The target is a response regulatory domain-containing protein from Burkholderiales. Its binding site is a largely hydrophobic patch spanning two helices and the neighbouring loops, with acidic residues along the edge.

The target sequence is: MVCIVDDDEAIRLATADLVSSLGWDAYAFASAEEFLASACVEQTTCLISDVLMPGLSGLDLHNRLIELGCAPPTILMTAVLSAVPPAEIQAKIKANSIMALLEKPVDAAILAQYLALISGGP

The starting design is a 66-residue minibinder with three helices: SEEEEREEKRRDLIKYLQDLTKIFKEFRERYAGSGLSIPEVVYNIAQDPEFMRRVRRLRREFRRRQ

Co-folded model of the target and the binder:
Amino acid sequence: MVCIVDDDEAIRLATADLVSSLGWDAYAFASAEEFLASACVEQTTCLISDVLMPGLSGLDLHNRLIELGCAPPTILMTAVLSAVPPAEIQAKIKANSIMALLEKPVDAAILAQYLALISGGP
Amino acid sequence: SEEEEREEKRRDLIKYLQDLTKIFKEFRERYAGSGLSIPEVVYNIAQDPEFMRRVRRLRREFRRRQ
């Protein structure tokens, strides 16, 4: 199950359709809070989350999942790469805590490569 | 106006994602009946030079409109 968190409804739905087109079950949430309250948290095999959102950020979300002991492989996305705190993101990548930070609009080849790795690709 | 510009950029992003979805569906169909798992199919698609050229071109065209 791939879970998507993005506060823009149309972009959230289009992203879910993109992930579904590859063959995965996709579930989409309007906020980090909605995802955390859901039954999907413990069943998530990959999380794709926007970084900059009202309320909890994608970084806040990932930190909360770590505290809960159920942080899945995570891809963070941002429209404004320069607005993301680079030290925290780089530390998470270096520690293998998140898989990647990707700039919107997503490079589909890069996204597909990461998704294949999560599901046991070579 | 700022609102009109934001809506145009949002619409462009939605179209970009929809066009990507069409490209993924086209390439995934090439593996119908292959017996490969979903991750294996996706791995092969991600390595395909034609797929890479098409999605990279689409991304460049989107960025020009921004």

Every structure and binding outcome here is computed rather than measured. Each candidate makes replacements in the incumbent, the best binder so far, and is compared with it.

Should we worry about changing tyrosine 16 to leucine and arginine 59 to histidine? Tyr16 rests on the target's Pro105 and hydrogen-bonds to its Val106 backbone, while Arg59 bonds to the Pro105 backbone and touches Asp107. Yes, binding is predicted to worsen. No reliable bound arrangement emerges, perhaps because both hydrogen bonds to this loop are at stake.

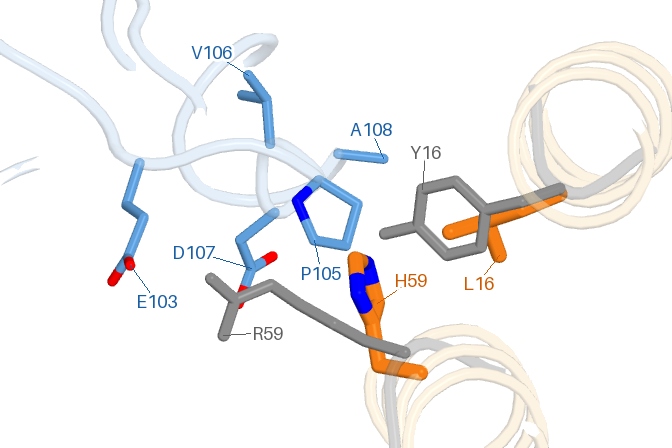
Tyrosine 16 to leucine and arginine 59 to histidine, with old side chains gray, new ones orange, and target residues including Pro105, Val106 and Asp107 blue. Throughout, dashed lines are the polar contacts of just the one model drawn; a bond that most other predictions lack is treated as absent in the text.

How does changing isoleucine 38 to threonine and valine 42 to alanine compare with the incumbent? Ile38 touches the target's Gly23 and Trp24, and Val42 its Leu22, Trp24, Ala112 and Ala116. The candidate is predicted to outperform it and becomes the incumbent. Thr38 keeps both neighbours, Ala42 keeps only Trp24, and the binder's Pro39 now reaches Trp24 too. Smaller side chains may let the second helix settle against that bulky ring.

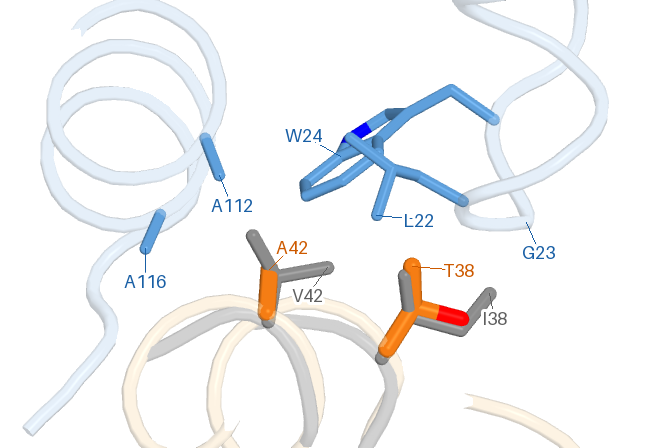
Isoleucine 38 to threonine and valine 42 to alanine, near target Leu22, Gly23 and Trp24.

Is binding preserved, improved or reduced on changing arginine 10 to methionine and isoleucine 14 to tryptophan? Arg10 forms a salt bridge with the target's Asp8, and Ile14 meets its Ala10 and Ile11. Greatly reduced, by prediction, with no dependable docking. Methionine cannot pair with a charge, and tryptophan may crowd the target helix.

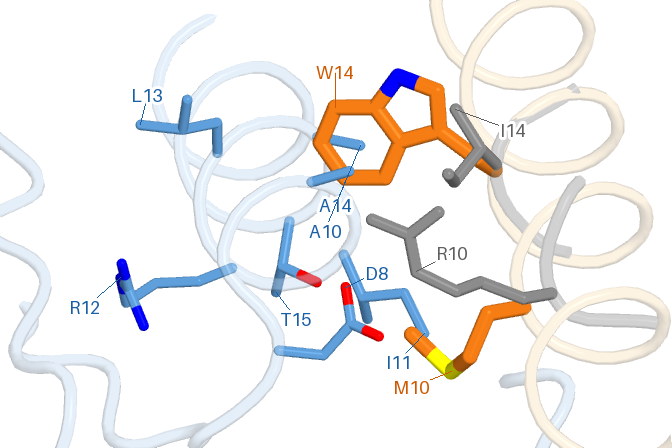
Arginine 10 to methionine and isoleucine 14 to tryptophan, overlaid on the earlier pose near target Asp8, Ala10 and Ile11.

Would you keep or drop proline 39 to isoleucine with valine 55 to tyrosine? Pro39 lies against the target's Trp24 and Ser119, and Val55 against its Ala108. Drop it; predicted binding suffers badly. The binder's placement becomes uncertain, and either larger side chain could be hard to accommodate.

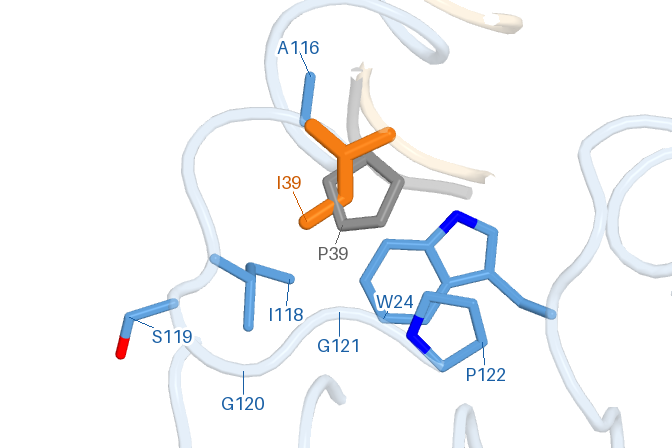
Proline 39 to isoleucine, near target Trp24, Ala116 and Ser119.

Which is expected to bind more tightly, the incumbent or a candidate changing arginine 10 to glutamate and phenylalanine 51 to tryptophan? Arg10 pairs with the target's Asp8, and Phe51 covers its Ala108 and Ala109. The incumbent, by a wide predicted margin. The candidate finds no convincing fit, possibly because glutamate repels Asp8 or the larger ring lacks room.

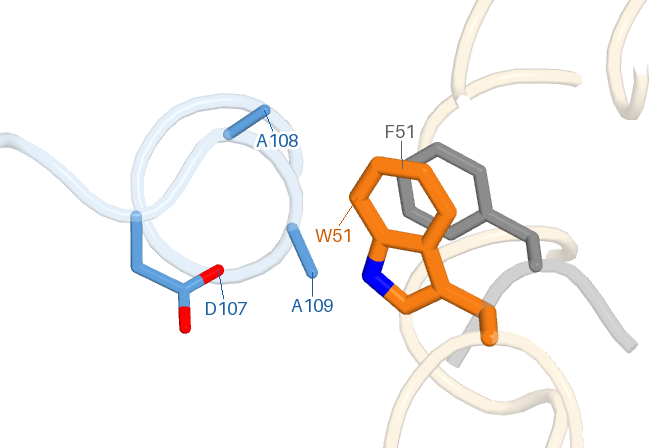
Phenylalanine 51 to tryptophan, beside target Asp107, Ala108 and Ala109.

Is binding stronger or weaker with arginine 28 to isoleucine and proline 39 to phenylalanine? Arg28 leans on the target's Leu22, and Pro39 on its Trp24 and Ser119. Much weaker, as modelled, with no trustworthy complex to inspect. The spot beside Trp24 may need a compact residue, though losing the arginine could also matter.

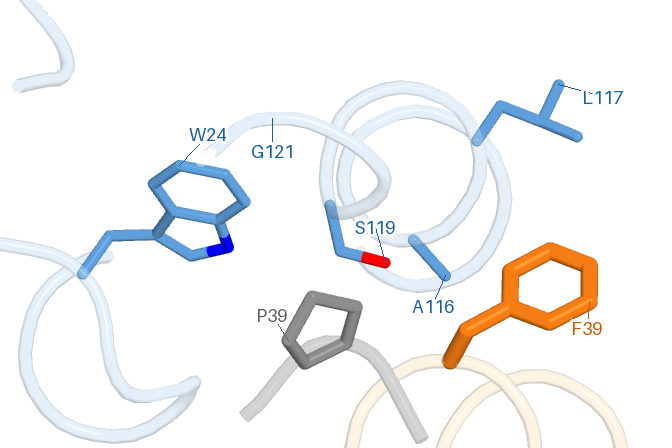
Proline 39 to phenylalanine, near target Trp24, Ala116 and Ser119.

Is there cause for concern in phenylalanine 51 to isoleucine with arginine 56 to serine? Phe51 sits on the target's Ala108 and Ala109, and Arg56 forms a salt bridge with its Asp107. Yes, predicted binding falls sharply. Neither new residue holds a steady contact, and the binder's Val55 leaves Ala108, although its Arg28 gains target Gly23. The third helix appears to lose much of its grip.

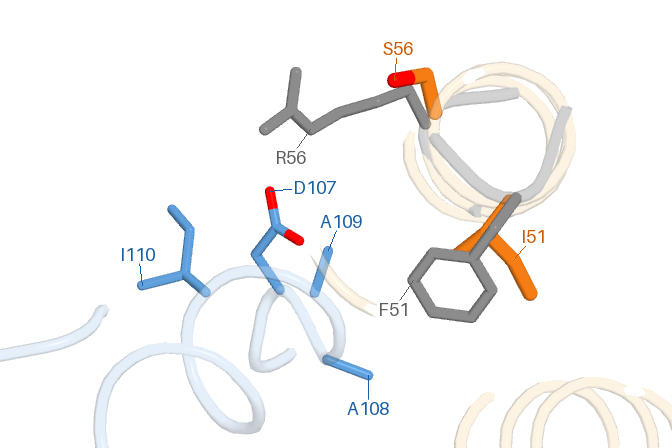
Phenylalanine 51 to isoleucine and arginine 56 to serine, near target Asp107, Ala108 and Ala109.

How does arginine 10 to leucine with tyrosine 16 to valine measure up? Arg10 pairs with the target's Asp8, while Tyr16 engages its Pro105 and Val106. It falls far short of the incumbent in predicted affinity, and its position is unresolved. A likely cause is that these hydrocarbon side chains can supply neither the salt bridge nor the hydrogen bond.

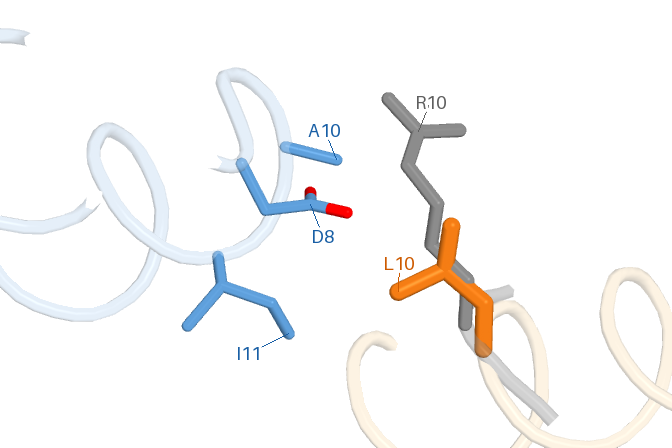
Arginine 10 to leucine, beside target Asp8, Ala10 and Ile11.

What happens to binding when arginine 10 to leucine comes with isoleucine 14 to tryptophan? Arg10 meets the target's Asp8, and Ile14 its Ala10 and Ile11. It is predicted to be greatly reduced, with no clear docking. Every candidate lacking Arg10 so far fares poorly, which suggests the charge matters, but each carries a second replacement.

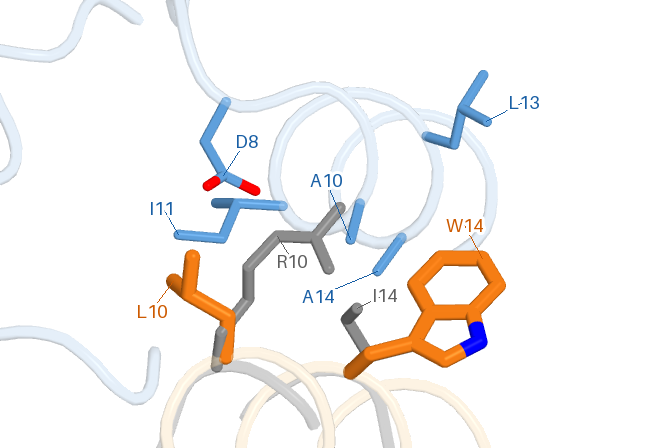
Arginine 10 to leucine and isoleucine 14 to tryptophan, near target Asp8, Ala10 and Ile11.

Is lysine 9 to glutamate with threonine 38 to glycine worth keeping? Lys9 has no lasting target contact, while Thr38 touches the target's Gly23 and Trp24. Drop it; computed binding suffers greatly. Gly38 only grazes target Leu22 and Gly23. Despite some new contacts elsewhere, the binder's Thr21 and Phe24 lose target Leu18. Glycine may leave too little to rest against Trp24, though the charge reversal could contribute.

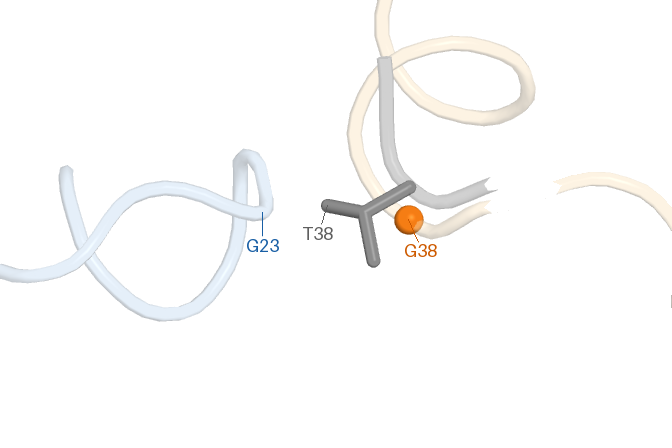
Threonine 38 to glycine beside target Gly23, with the old binder overlaid on the new pose.

Which is expected to hold the target better, the incumbent or arginine 28 to proline with phenylalanine 62 to aspartate? Arg28 touches the target's Leu22, and Phe62 its Pro105. The incumbent is predicted to, by far. The candidate has no settled placement; proline may disrupt the first helix, and aspartate is a poor substitute for a nonpolar ring.

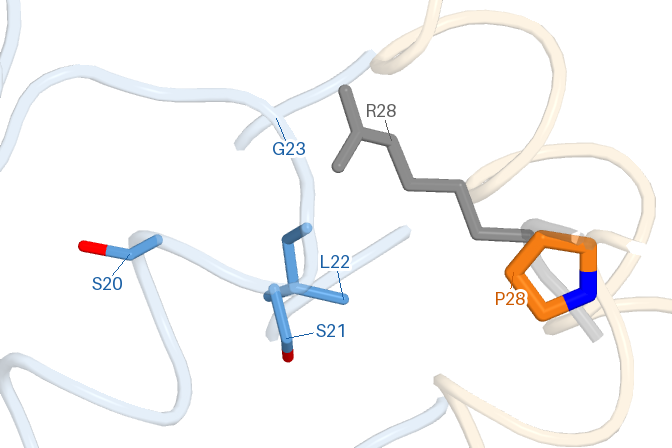
Arginine 28 to proline, near target Ser21, Leu22 and Gly23.

Stronger or weaker: tyrosine 16 to phenylalanine with phenylalanine 62 to leucine? Both original rings touch the target's Pro105, and Tyr16 also bonds to its Val106 backbone. Far weaker, by prediction, with no reliable complex. Phenylalanine lacks only tyrosine's hydroxyl, so that hydrogen bond may be important, but losing the ring at position 62 could equally be responsible.

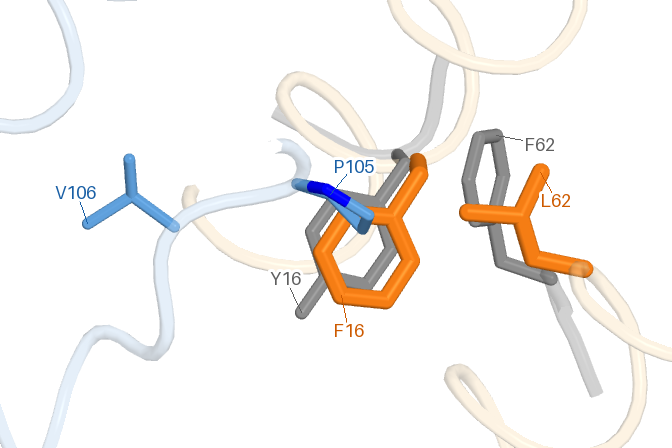
Tyrosine 16 to phenylalanine and phenylalanine 62 to leucine, beside target Pro105 and Val106.

Should phenylalanine 24 to tyrosine with alanine 46 to glycine worry us? Phe24 nestles among the target's Leu18, Leu22, Ala108 and Ala112, and Ala46 meets its Ala112 and Gln113. Yes, binding is expected to worsen greatly, and the docking becomes uncertain. Burying a hydroxyl among nonpolar residues is probably costly, and glycine may loosen the second helix.

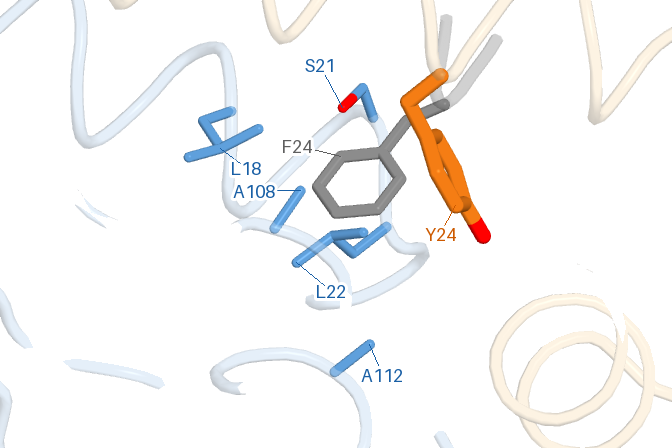
Phenylalanine 24 to tyrosine, among target Leu18, Leu22, Ala108 and Ala112.

How does leucine 13 to tyrosine with valine 55 to glutamine compare? Leu13 touches the target's Ile11 and Pro105, and Val55 its Ala108. It beats the incumbent in predicted binding, so both replacements carry forward. Tyr13 keeps those contacts and adds target Lys104, while Gln55 hydrogen-bonds to target Asp107. The salt bridge to Asp107 passes from the binder's Arg56 to Arg59, and its Ala46 and Met52 gain target Ala109. Both replacements plausibly suit this partly polar edge, but their contributions cannot be separated.

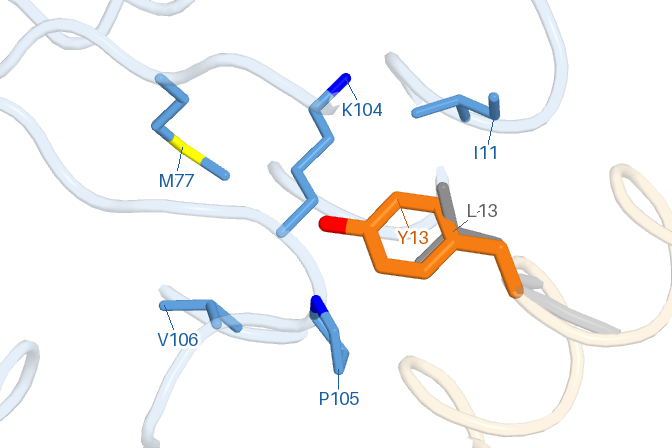
Leucine 13 to tyrosine, near target Ile11, Lys104 and Pro105.

Is binding preserved, improved or reduced by isoleucine 45 to tyrosine with glutamine 55 to arginine? Ile45 just brushes the target's Leu22, and Gln55 bonds to its Asp107. Sharply reduced, as computed. Arg55 forms a salt bridge with Asp107 and both new residues reach target Ala109, but the binder's Phe24 loses target Leu18 and Ala108. The added bulk may shift the binder away from its central packing.

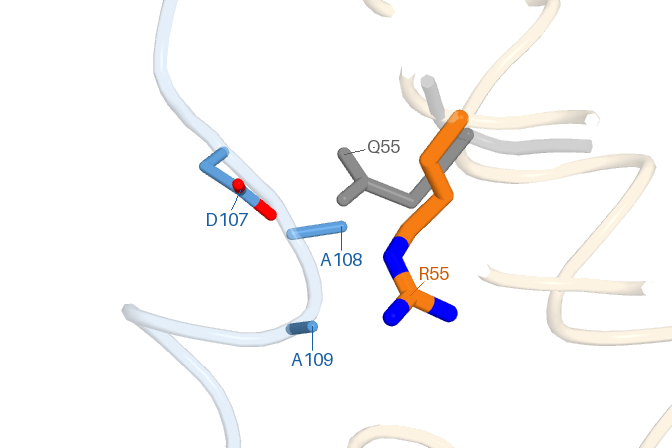
Glutamine 55 to arginine, beside target Asp107, Ala108 and Ala109.

Would you keep alanine 42 to methionine with glutamine 55 to arginine? Ala42 touches the target's Trp24, and Gln55 bonds to its Asp107. Drop it; modelled binding suffers severely, leaving no credible arrangement. Methionine may be too large beside Trp24, though Arg55 is also a suspect.

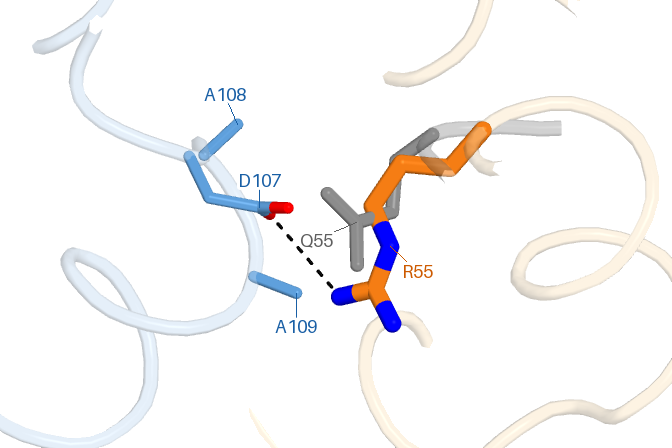
Glutamine 55 to arginine, with target residues Asp107 to Ala109.

Which has the higher predicted affinity, the incumbent or lysine 9 to arginine with arginine 30 to lysine? Neither original residue consistently touches the target. The two look equivalent in the prediction, so the incumbent stays. The new residues also make no steady contact and keep their positive charge, which probably explains the tie.

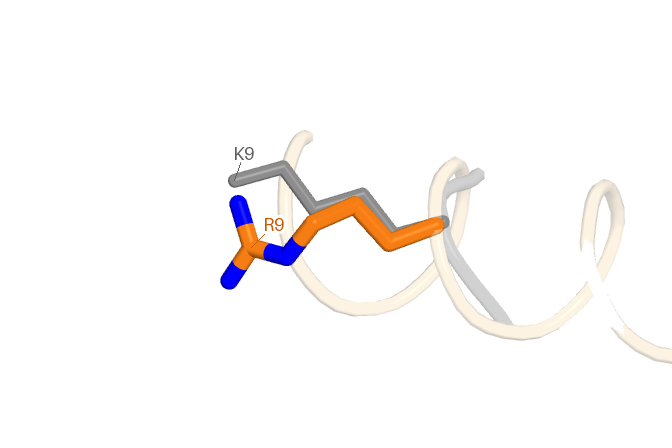
Lysine 9 to arginine, with no target residue close enough to draw.

Is binding stronger or weaker after tyrosine 43 to methionine and arginine 59 to histidine? Tyr43 skims the target's Ala116, and Arg59 forms a salt bridge with its Asp107. Weaker, by prediction. Met43 meets target Gln113 and Ala116, and His59 meets target Pro105, but the salt bridge is gone and the binder's Phe24 and Arg28 lose packing contacts. Those losses seem to outweigh the gains.

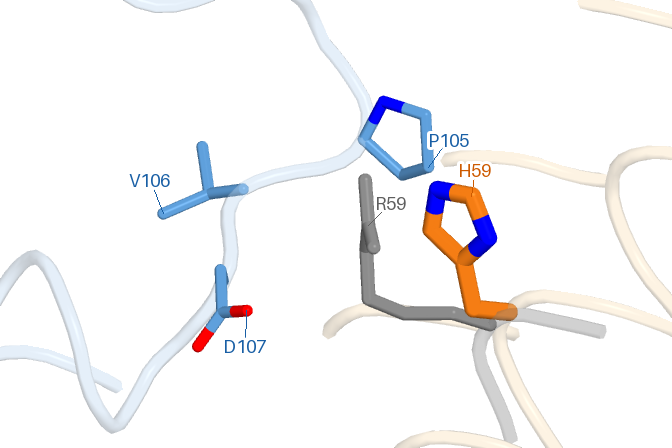
Arginine 59 to histidine, near target Pro105, Val106 and Asp107.

Need we worry about proline 39 to phenylalanine with alanine 46 to histidine? Pro39 fits against the target's Trp24, Ala116 and Ser119, and Ala46 against its Ala109 and Gln113. Yes, binding is predicted to be far worse. No secure placement emerges, perhaps because this face of the second helix lies too close to the target for aromatic rings.

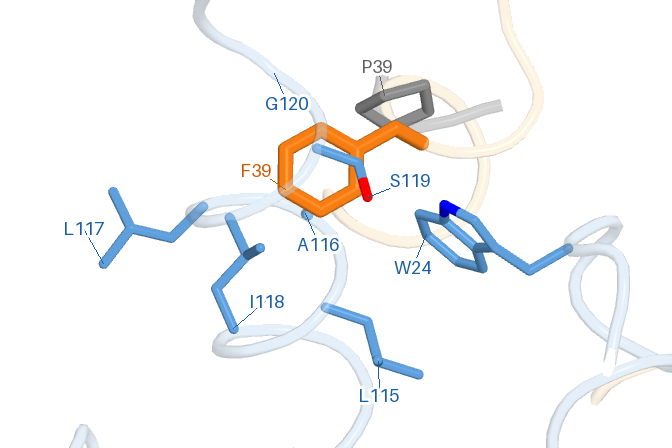
Proline 39 to phenylalanine, overlaid on the earlier pose near target Trp24, Ala116 and Ser119.

The best design overall combines leucine 13 to tyrosine, isoleucine 38 to threonine, valine 42 to alanine and valine 55 to glutamine. It is predicted to bind far better than the starting design, with a confidently modelled interface.

Its sequence is: SEEEEREEKRRDYIKYLQDLTKIFKEFRERYAGSGLSTPEVAYNIAQDPEFMRRQRRLRREFRRRQ

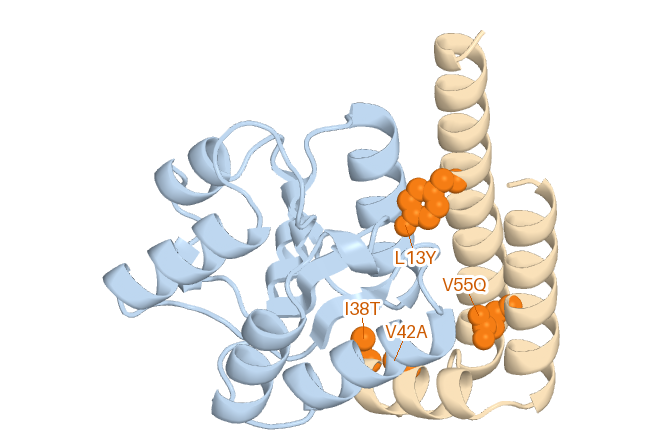
The final complex, with the target pale blue, the binder pale orange, and side chains that differ from the start as orange spheres.

What does this target want from a binder? Because the replacements come in pairs, lessons about single positions are inferences. The predictions favor a largely nonpolar centre, where the binder's Ile14, Leu17, Leu20, Thr21 and Phe24 follow the target helix from Ala10 to Leu22, and its Phe51 covers target Ala108 and Ala109. Around the target's Pro105 they favor aromatic rings at binder positions 13, 16 and 62, with Tyr16 supplying a hydrogen bond to the target backbone. At the acidic edge they favor Arg10 facing target Asp8, and Gln55 and Arg59 facing target Asp107. Along the second helix they favor compact residues: Thr38, Pro39 and Ala42 beside target Trp24, with Ala46 further along.

The predictions argue against removing those arginines or rings, placing bulky residues or glycine on the second helix's contact face, and putting tyrosine or arginine at position 55. They also warn against new contacts at the rim that come at the expense of Phe24's packing in the centre.